# A Helical Minibinder on the Surface of a Bacterial Thioesterase

The surface this binder covers is a largely hydrophobic stretch of helices and loops on a bacterial thioesterase, with an arginine at one end and a tryptophan at the other. The binder, 67 residues long, lays two helices across it.

Target sequence: MANETATYRGWKKLPDNRLGHALFSVGMIARVPYFGTVVPNVVRLEPGLCEVTAPKWFGIHNHLGTFHAIAACNLAEVAMGMLSEATVPTSHRWIPKAMNVQYLAKAESGLRAVAKLERIPDFAAVTEGTEMVVPISIYDKHGVEVVHADITTWVTPK

Starting binder: GLEEVAAAFEGLRLASEAVIEWGKRYLKENGLPDTPEFRQFIGDIIRHMTRTVSEAAKAYLEEMAKE

Predicted complex (target, then binder):
Amino acid sequence: MANETATYRGWKKLPDNRLGHALFSVGMIARVPYFGTVVPNVVRLEPGLCEVTAPKWFGIHNHLGTFHAIAACNLAEVAMGMLSEATVPTSHRWIPKAMNVQYLAKAESGLRAVAKLERIPDFAAVTEGTEMVVPISIYDKHGVEVVHADITTWVTPK
Amino acid sequence: GLEEVAAAFEGLRLASEAVIEWGKRYLKENGLPDTPEFRQFIGDIIRHMTRTVSEAAKAYLEEMAKE
């Protein structure tokens, strides 16, 4: 689509397999090295949906050996940011405004974050500004939801 | 094919350089020494990125071998 971001167009040009996902993900880290601290691997990206994984490693777990709560929030931010890049057209801009986080269970493994909108806003109707709330569910290796985040973005026309 | 694998490893190289440069800038801007512990932290990020790309490349090549 002519209104798609360069990020989402780049995703679509890559093979939809582990190699393409890895290449996309290291490209993201090259542009935003801070995200490298959670070692994200984007595995699904489309309008209204992003899935990203992160391994558990010594630099990201707390003193009890579980995935650090704040690192899980960083993973949610990656998932929201990539979803927004696939969803918000270039006619508009987005910025994060707020995050609400619930720590539901111990995160004892690598994690998988799923950001998914129930409905994609009609951006053509957004002429001043609107909130786009991105829900993110974060699962451990057993499929247990260990963190839930709602990140509110502020979407405005350019 | 092999060109896609080469592209993934080139992407890894660029990401590794970016992470290293980010770490160096952090130390300089904060007047902090370059300790072995800090180098290990940066190295671990790179090692995990490398694992991701390497495992993906292996899976890709194995799938190509079946075709």

All structures here are computed, and changes in binding are judged by how a model scores the interface, without laboratory measurement. Each step makes replacements in the working design, the best binder so far, and they carry forward only where stated.

## The ends and middle of the patch

What follows from F41Y and A59E, where binder Phe41 rests on target Thr37 and Trp57, and binder Ala59 on target Arg18? Predicted binding is much stronger, and both replacements enter the working design. The tyrosine lies against target Ile60, while the glutamate adds a salt bridge to Arg18. Charge pairing is a plausible reason, though the two contributions cannot be separated.

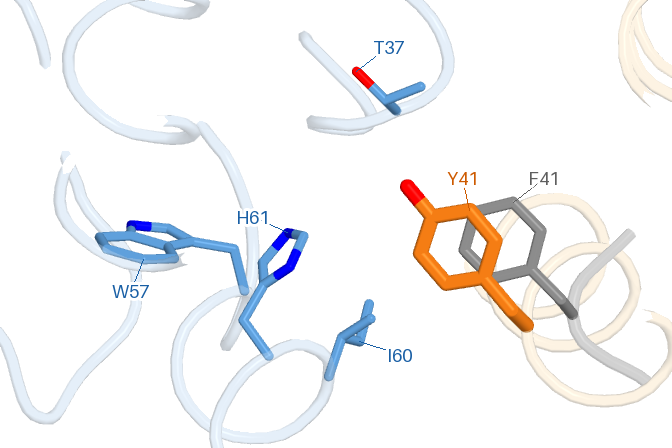
F41Y beside target Thr37, Trp57, Ile60 and His61, with the old side chain gray, the new one orange and target residues blue. The close-ups each come from a single predicted structure, whose polar contacts are dashed; some don't hold up in repeat predictions, and the text doesn't count them.

Binder Ala8 touches target Leu19, and binder Ala56 touches both that leucine and target Arg18, so how do A8F and A56D fare? They bring a large predicted loss. The model cannot place the binder with confidence, leaving no new contacts to read. Bulk or charge near the leucine may be responsible.

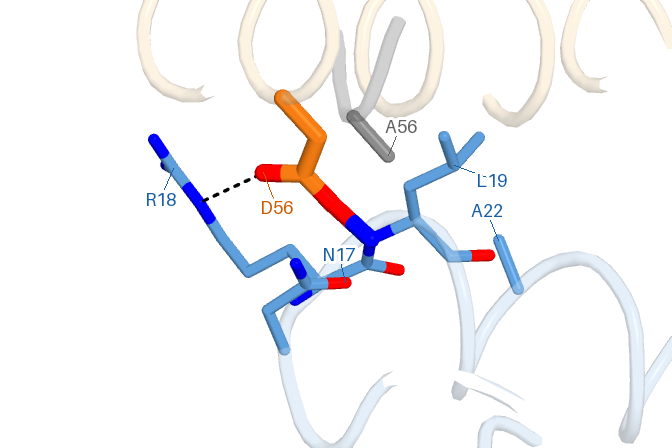
A56D among target Asn17, Arg18, Leu19 and Ala22.

What does I45Y do where binder Ile45 meets target Gly36 and Thr37? The variant is inferior by the score. Yet the tyrosine also reaches target Ile29, Val39 and Trp57, and hydrogen-bonds to the target backbone at Pro33, Gly36 and Thr37. These extra contacts do not explain the result; perhaps burying a large, partly polar side chain costs more than they return.

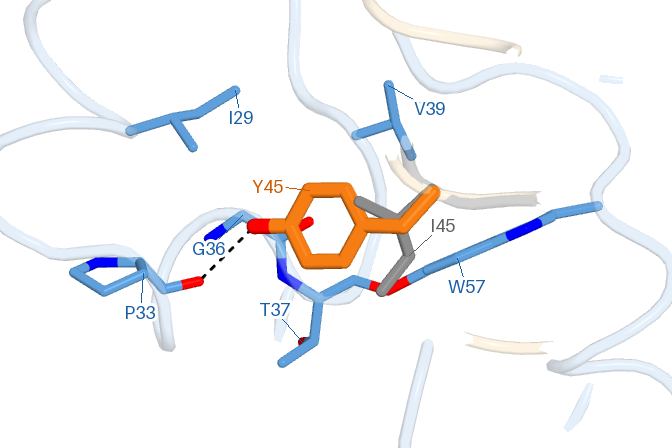
I45Y with target Ile29, Pro33, Gly36, Thr37, Val39 and Trp57.

## Along the binder's first helix

Binder Ala8 sits on target Leu19, and binder Leu12 grazes target Val26. What happens with A8E and L12E? The pair is predicted to diminish binding sharply, and no reliable arrangement of the complex emerges. A likely cause is that carboxylates must shed water against a hydrophobic surface that offers little in exchange.

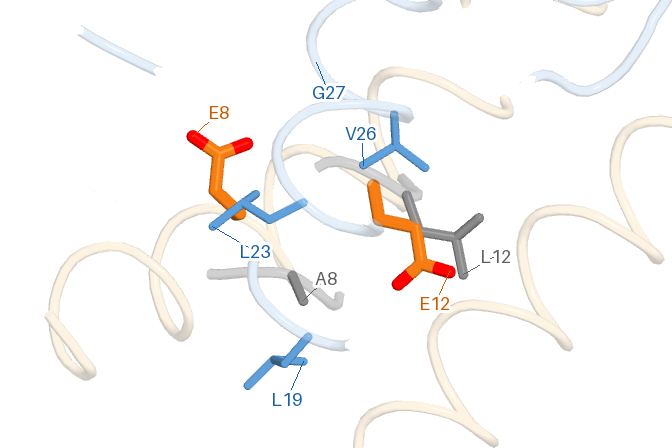
A8E and L12E laid onto the earlier design's pose, near target Leu19, Leu23, Val26 and Gly27.

And E4L, given that binder Glu4 only brushes target Leu19? This step is predicted to boost binding greatly and joins the working design. The leucine settles against target Pro15 and Leu19, probably extending the hydrophobic interface where a charged side chain contributed little.

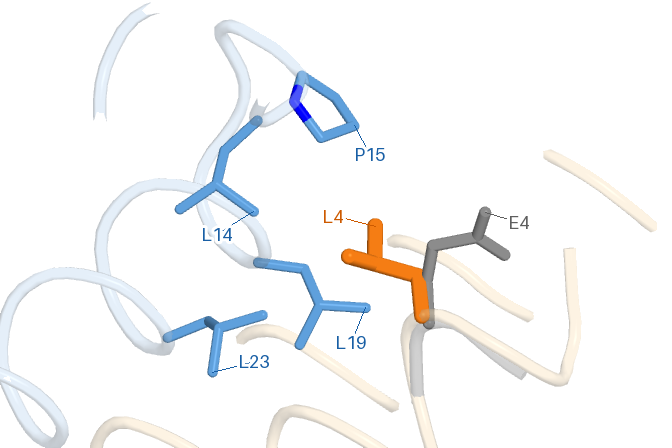
E4L beside target Leu14, Pro15, Leu19 and Leu23.

Binder Gly11 has only glancing contact with target Val26, so what comes of G11W? Predicted binding is weaker. The indole does meet target Leu23, Gly27 and Ala30, but so large a ring may keep the helices from seating comfortably.

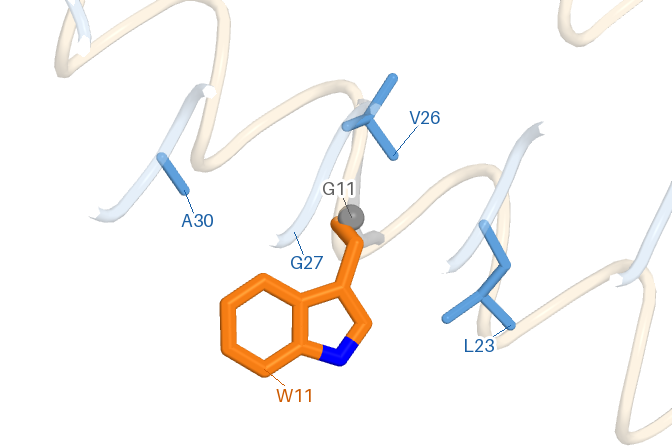
G11W facing target Leu23, Val26, Gly27 and Ala30.

## The target's central helix and nearby loops

How does the design respond to A8W and H48W, with binder Ala8 on target Leu19 and binder His48 on target Val39, Pro55 and Trp57? It is far inferior by the score. Its placement becomes too uncertain to assign contacts. Either tryptophan could crowd the interface, and this step cannot tell us which.

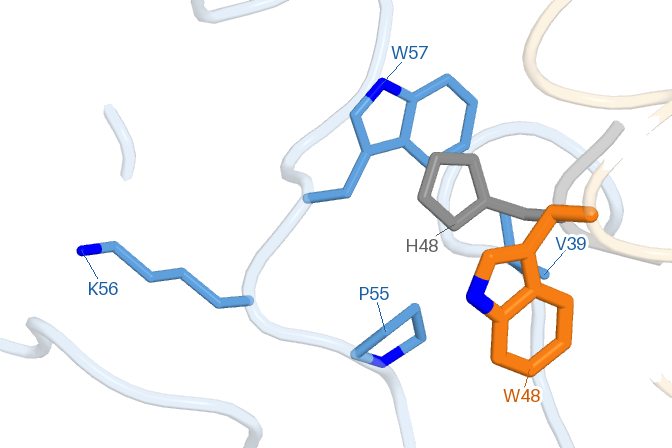
H48W near target Val39, Pro55, Lys56 and Trp57.

What about G11A and L14A, where binder Gly11 skims target Val26 and binder Leu14 skims target Ala30? Predicted binding is essentially unchanged, so the working design stays as it is. Both alanines touch the target only lightly. Elsewhere, binder Ala8 picks up target Leu23, and binder Met49 and Val53 pick up target Val26, without evident benefit.

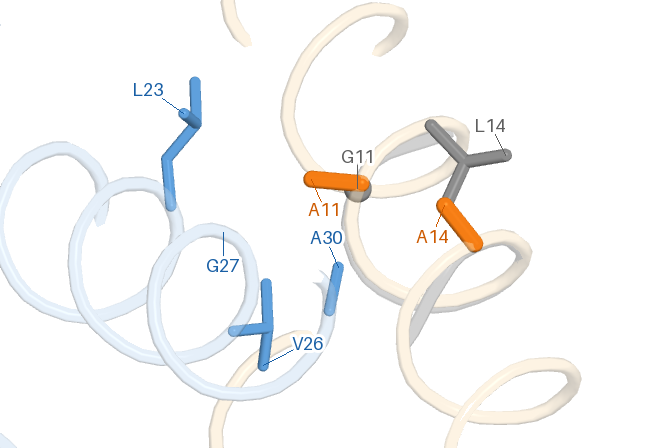
G11A and L14A opposite target Leu23, Val26, Gly27 and Ala30.

Binder Trp22 covers target Pro33, Tyr34 and Thr37, while binder Ala57 just reaches target Leu19. Where do W22L and A57F lead? To a large predicted loss. The leucine gives up Thr37 and the phenylalanine finds no consistent partner, although binder Ala7 gains target Leu23 and binder Thr52 gains target Ala22 and Asn41. Reduced coverage at position 22 may be part of the cause.

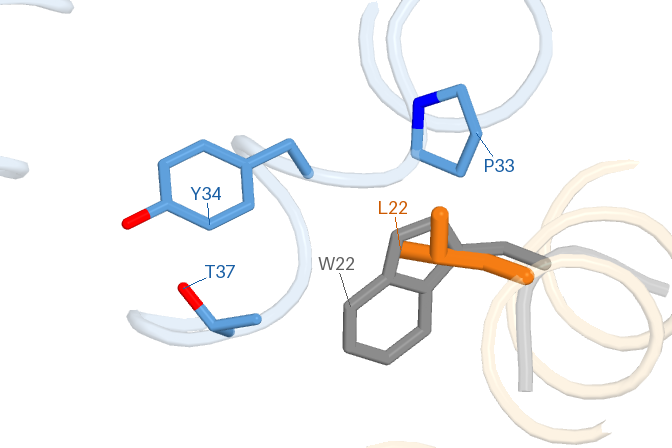
W22L against target Pro33, Tyr34 and Thr37.

## Along the binder's second helix

What is the effect of M49F, where binder Met49 leans on target Ile29? It is predicted to diminish binding. The ring keeps that contact and adds target Val26, so lost contact is no explanation. Flexible methionine may simply fit this space better than a rigid ring.

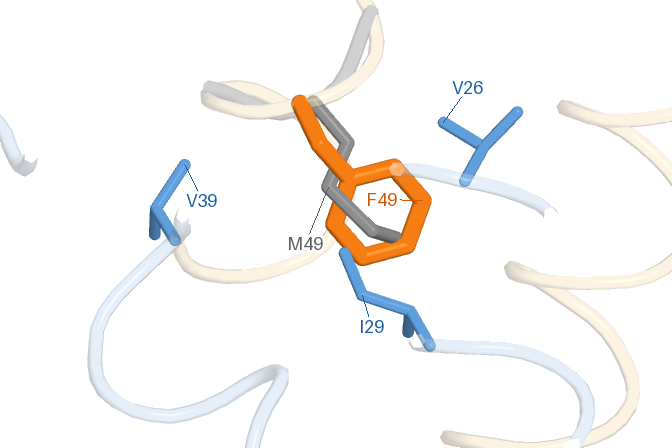
M49F beside target Val26, Ile29 and Val39.

Neither binder Gly43 nor binder Glu67 makes lasting contact with the target, so what do G43A and E67Q change? The variant is superior by the score and becomes the working design. The new residues also lack regular target contacts, so the interface offers no direct explanation. Alanine may steady the second helix, or removing a charge at the chain's end may matter.

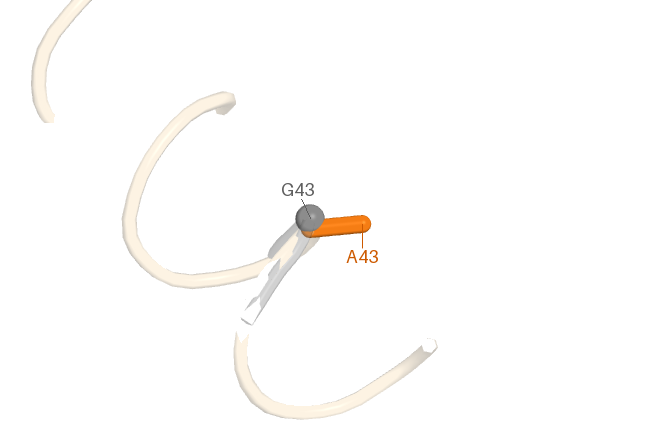
G43A, with no target residue close enough to be drawn.

Binder His48 now lies on target Val39 and Trp57, and binder Val53 lightly touches target Leu19, Ala22 and Val26. How do H48M and V53F compare? Predicted binding is much weaker. The methionine keeps both partners and adds target Pro55, the phenylalanine presses on Leu19, and binder Ala8 gains target Leu23. Crowding by the ring or loss of histidine's shape and polarity could be responsible, but the contacts do not settle it.

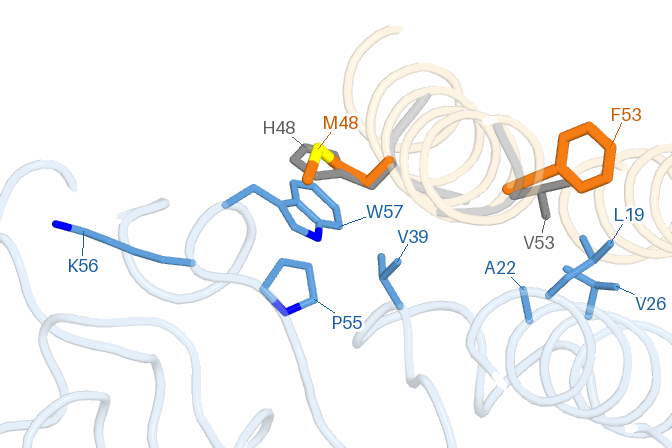
H48M and V53F with target Leu19, Ala22, Val26, Val39, Pro55 and Trp57.

## Around target Val26

What should we expect of L12F, when binder Leu12 is at the edge of contact with target Val26? The predicted loss is large. Phenylalanine makes the same faint contact, leaving the result unexplained at the interface. The leucine might instead help the binder's own helices fit together.

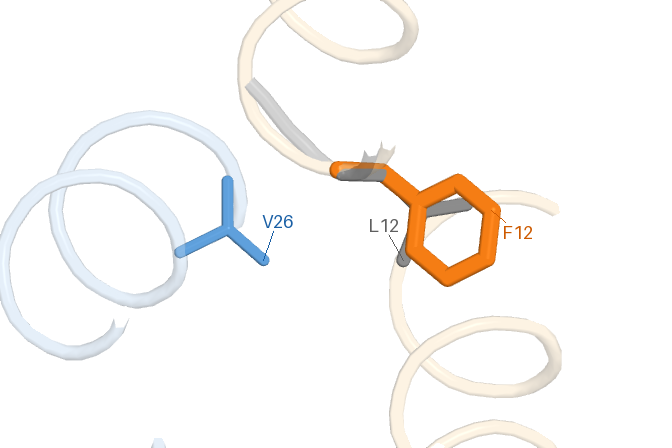
L12F next to target Val26.

Binder Ala15 nestles among target Val26, Ile29 and Ala30, and binder Val53 grazes target Leu19, Ala22 and Val26. What do A15L and V53L bring? A design far inferior by the score. Binder Leu15 lacks the Ala30 contact, while binder Leu53 meets target Ala22 and Leu23. Binder Ile45 and Met49 gain contacts, but binder Ala8 loses target Leu19 and binder Ala18 loses target Pro33, suggesting that the added bulk shifts the whole binder.

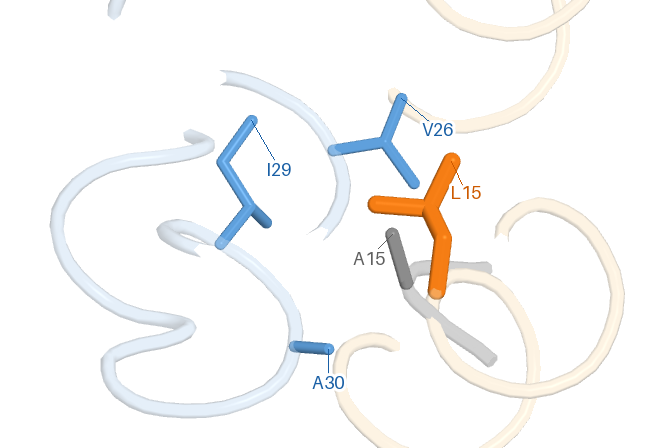
A15L among target Val26, Ile29 and Ala30.

How does L12E behave alone, replacing the binder leucine that brushes target Val26? It is predicted to diminish binding severely. The glutamate's contact is just as marginal. Since both a ring and a charge are costly here, leucine's shape and hydrophobicity probably both matter, perhaps within the binder's fold.

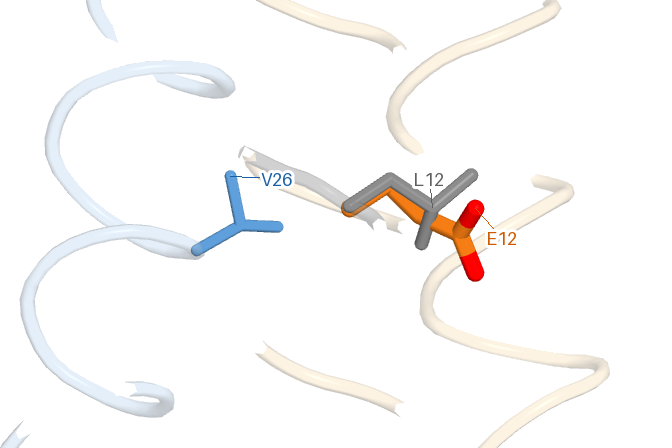
L12E next to target Val26.

## From target Pro33 to Trp57

With binder Trp22 on target Pro33, Tyr34 and Thr37, and binder His48 on target Val39 and Trp57, what results from W22F and H48L? Predicted binding is far weaker. The phenylalanine misses Thr37, the leucine retains histidine's partners, and binder Val5 gains target Leu19. The smaller ring, the missing imidazole or both could account for the drop.

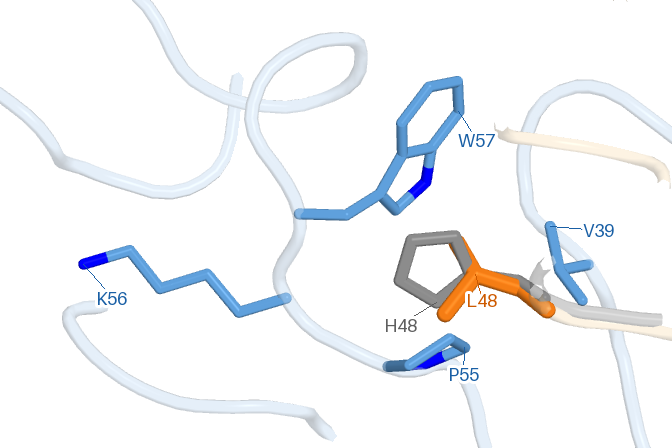
H48L near target Val39, Pro55, Lys56 and Trp57.

What does W22K do on its own where binder Trp22 spans target Pro33, Tyr34 and Thr37? It gives a predicted loss. Lysine holds only Pro33, though binder Ala7 gains target Leu23. Every substitute at position 22 loses Thr37, which suggests that the indole's breadth suits this surface.

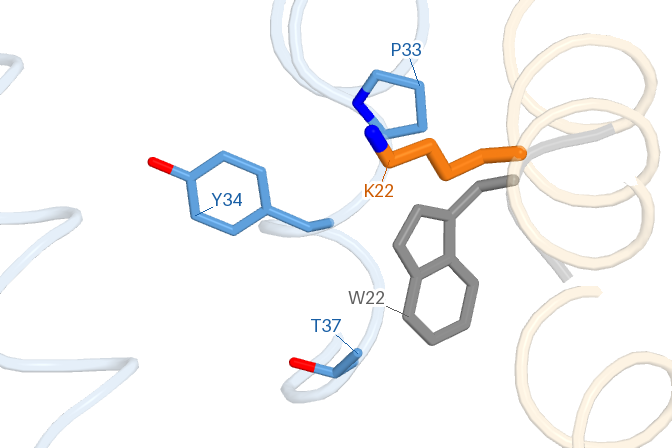
W22K against target Pro33, Tyr34 and Thr37.

## The whole interface

The best design overall carries E4L, F41Y, G43A, A59E and E67Q, and its predicted binding is much stronger than that of the start, with a confidently modelled interface.

Final binder: GLELVAAAFEGLRLASEAVIEWGKRYLKENGLPDTPEFRQYIADIIRHMTRTVSEAAKEYLEEMAKQ

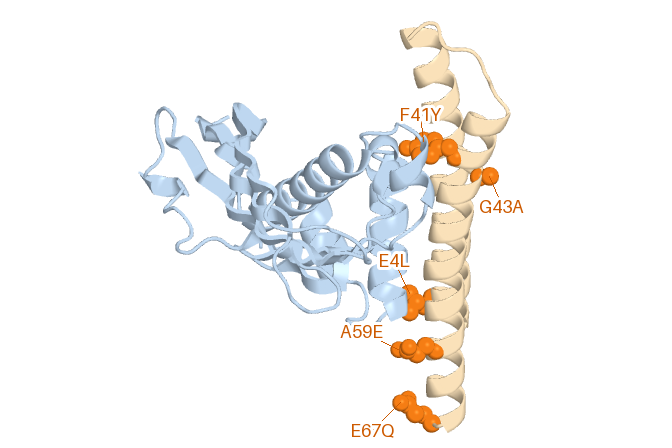
The final complex, with the target pale blue, the binder pale orange and side chains that differ from the start as orange spheres.

What, then, does this target want from a binder? The predictions favor hydrophobic cover around target Leu19, supplied by binder Leu4, Ala8, Ala56 and Tyr60, with Leu4 the only gain traced to a single replacement. Beside it, binder Glu55 and Glu59 pair with target Arg18. In the middle, the favored design sets small Ala15 and flexible Met49 against target Ile29, and broad Trp22 across target Pro33, Tyr34 and Thr37. At the far end, binder Tyr41, Asp44, Ile45 and His48 gather around target Trp57 in the final model.

The predictions also favor keeping leucine at binder position 12 and glycine or alanine at 11. They disfavor the aromatic replacements tried at 11, 12, 45 and 49, glutamate at 12 and lysine at 22. Enlarging binder Ala8, Ala15 or Val53, or replacing His48, also looks risky, though that evidence comes only from paired replacements. Across this patch, they favor side chains sized to the available space over ones that merely touch more of the target.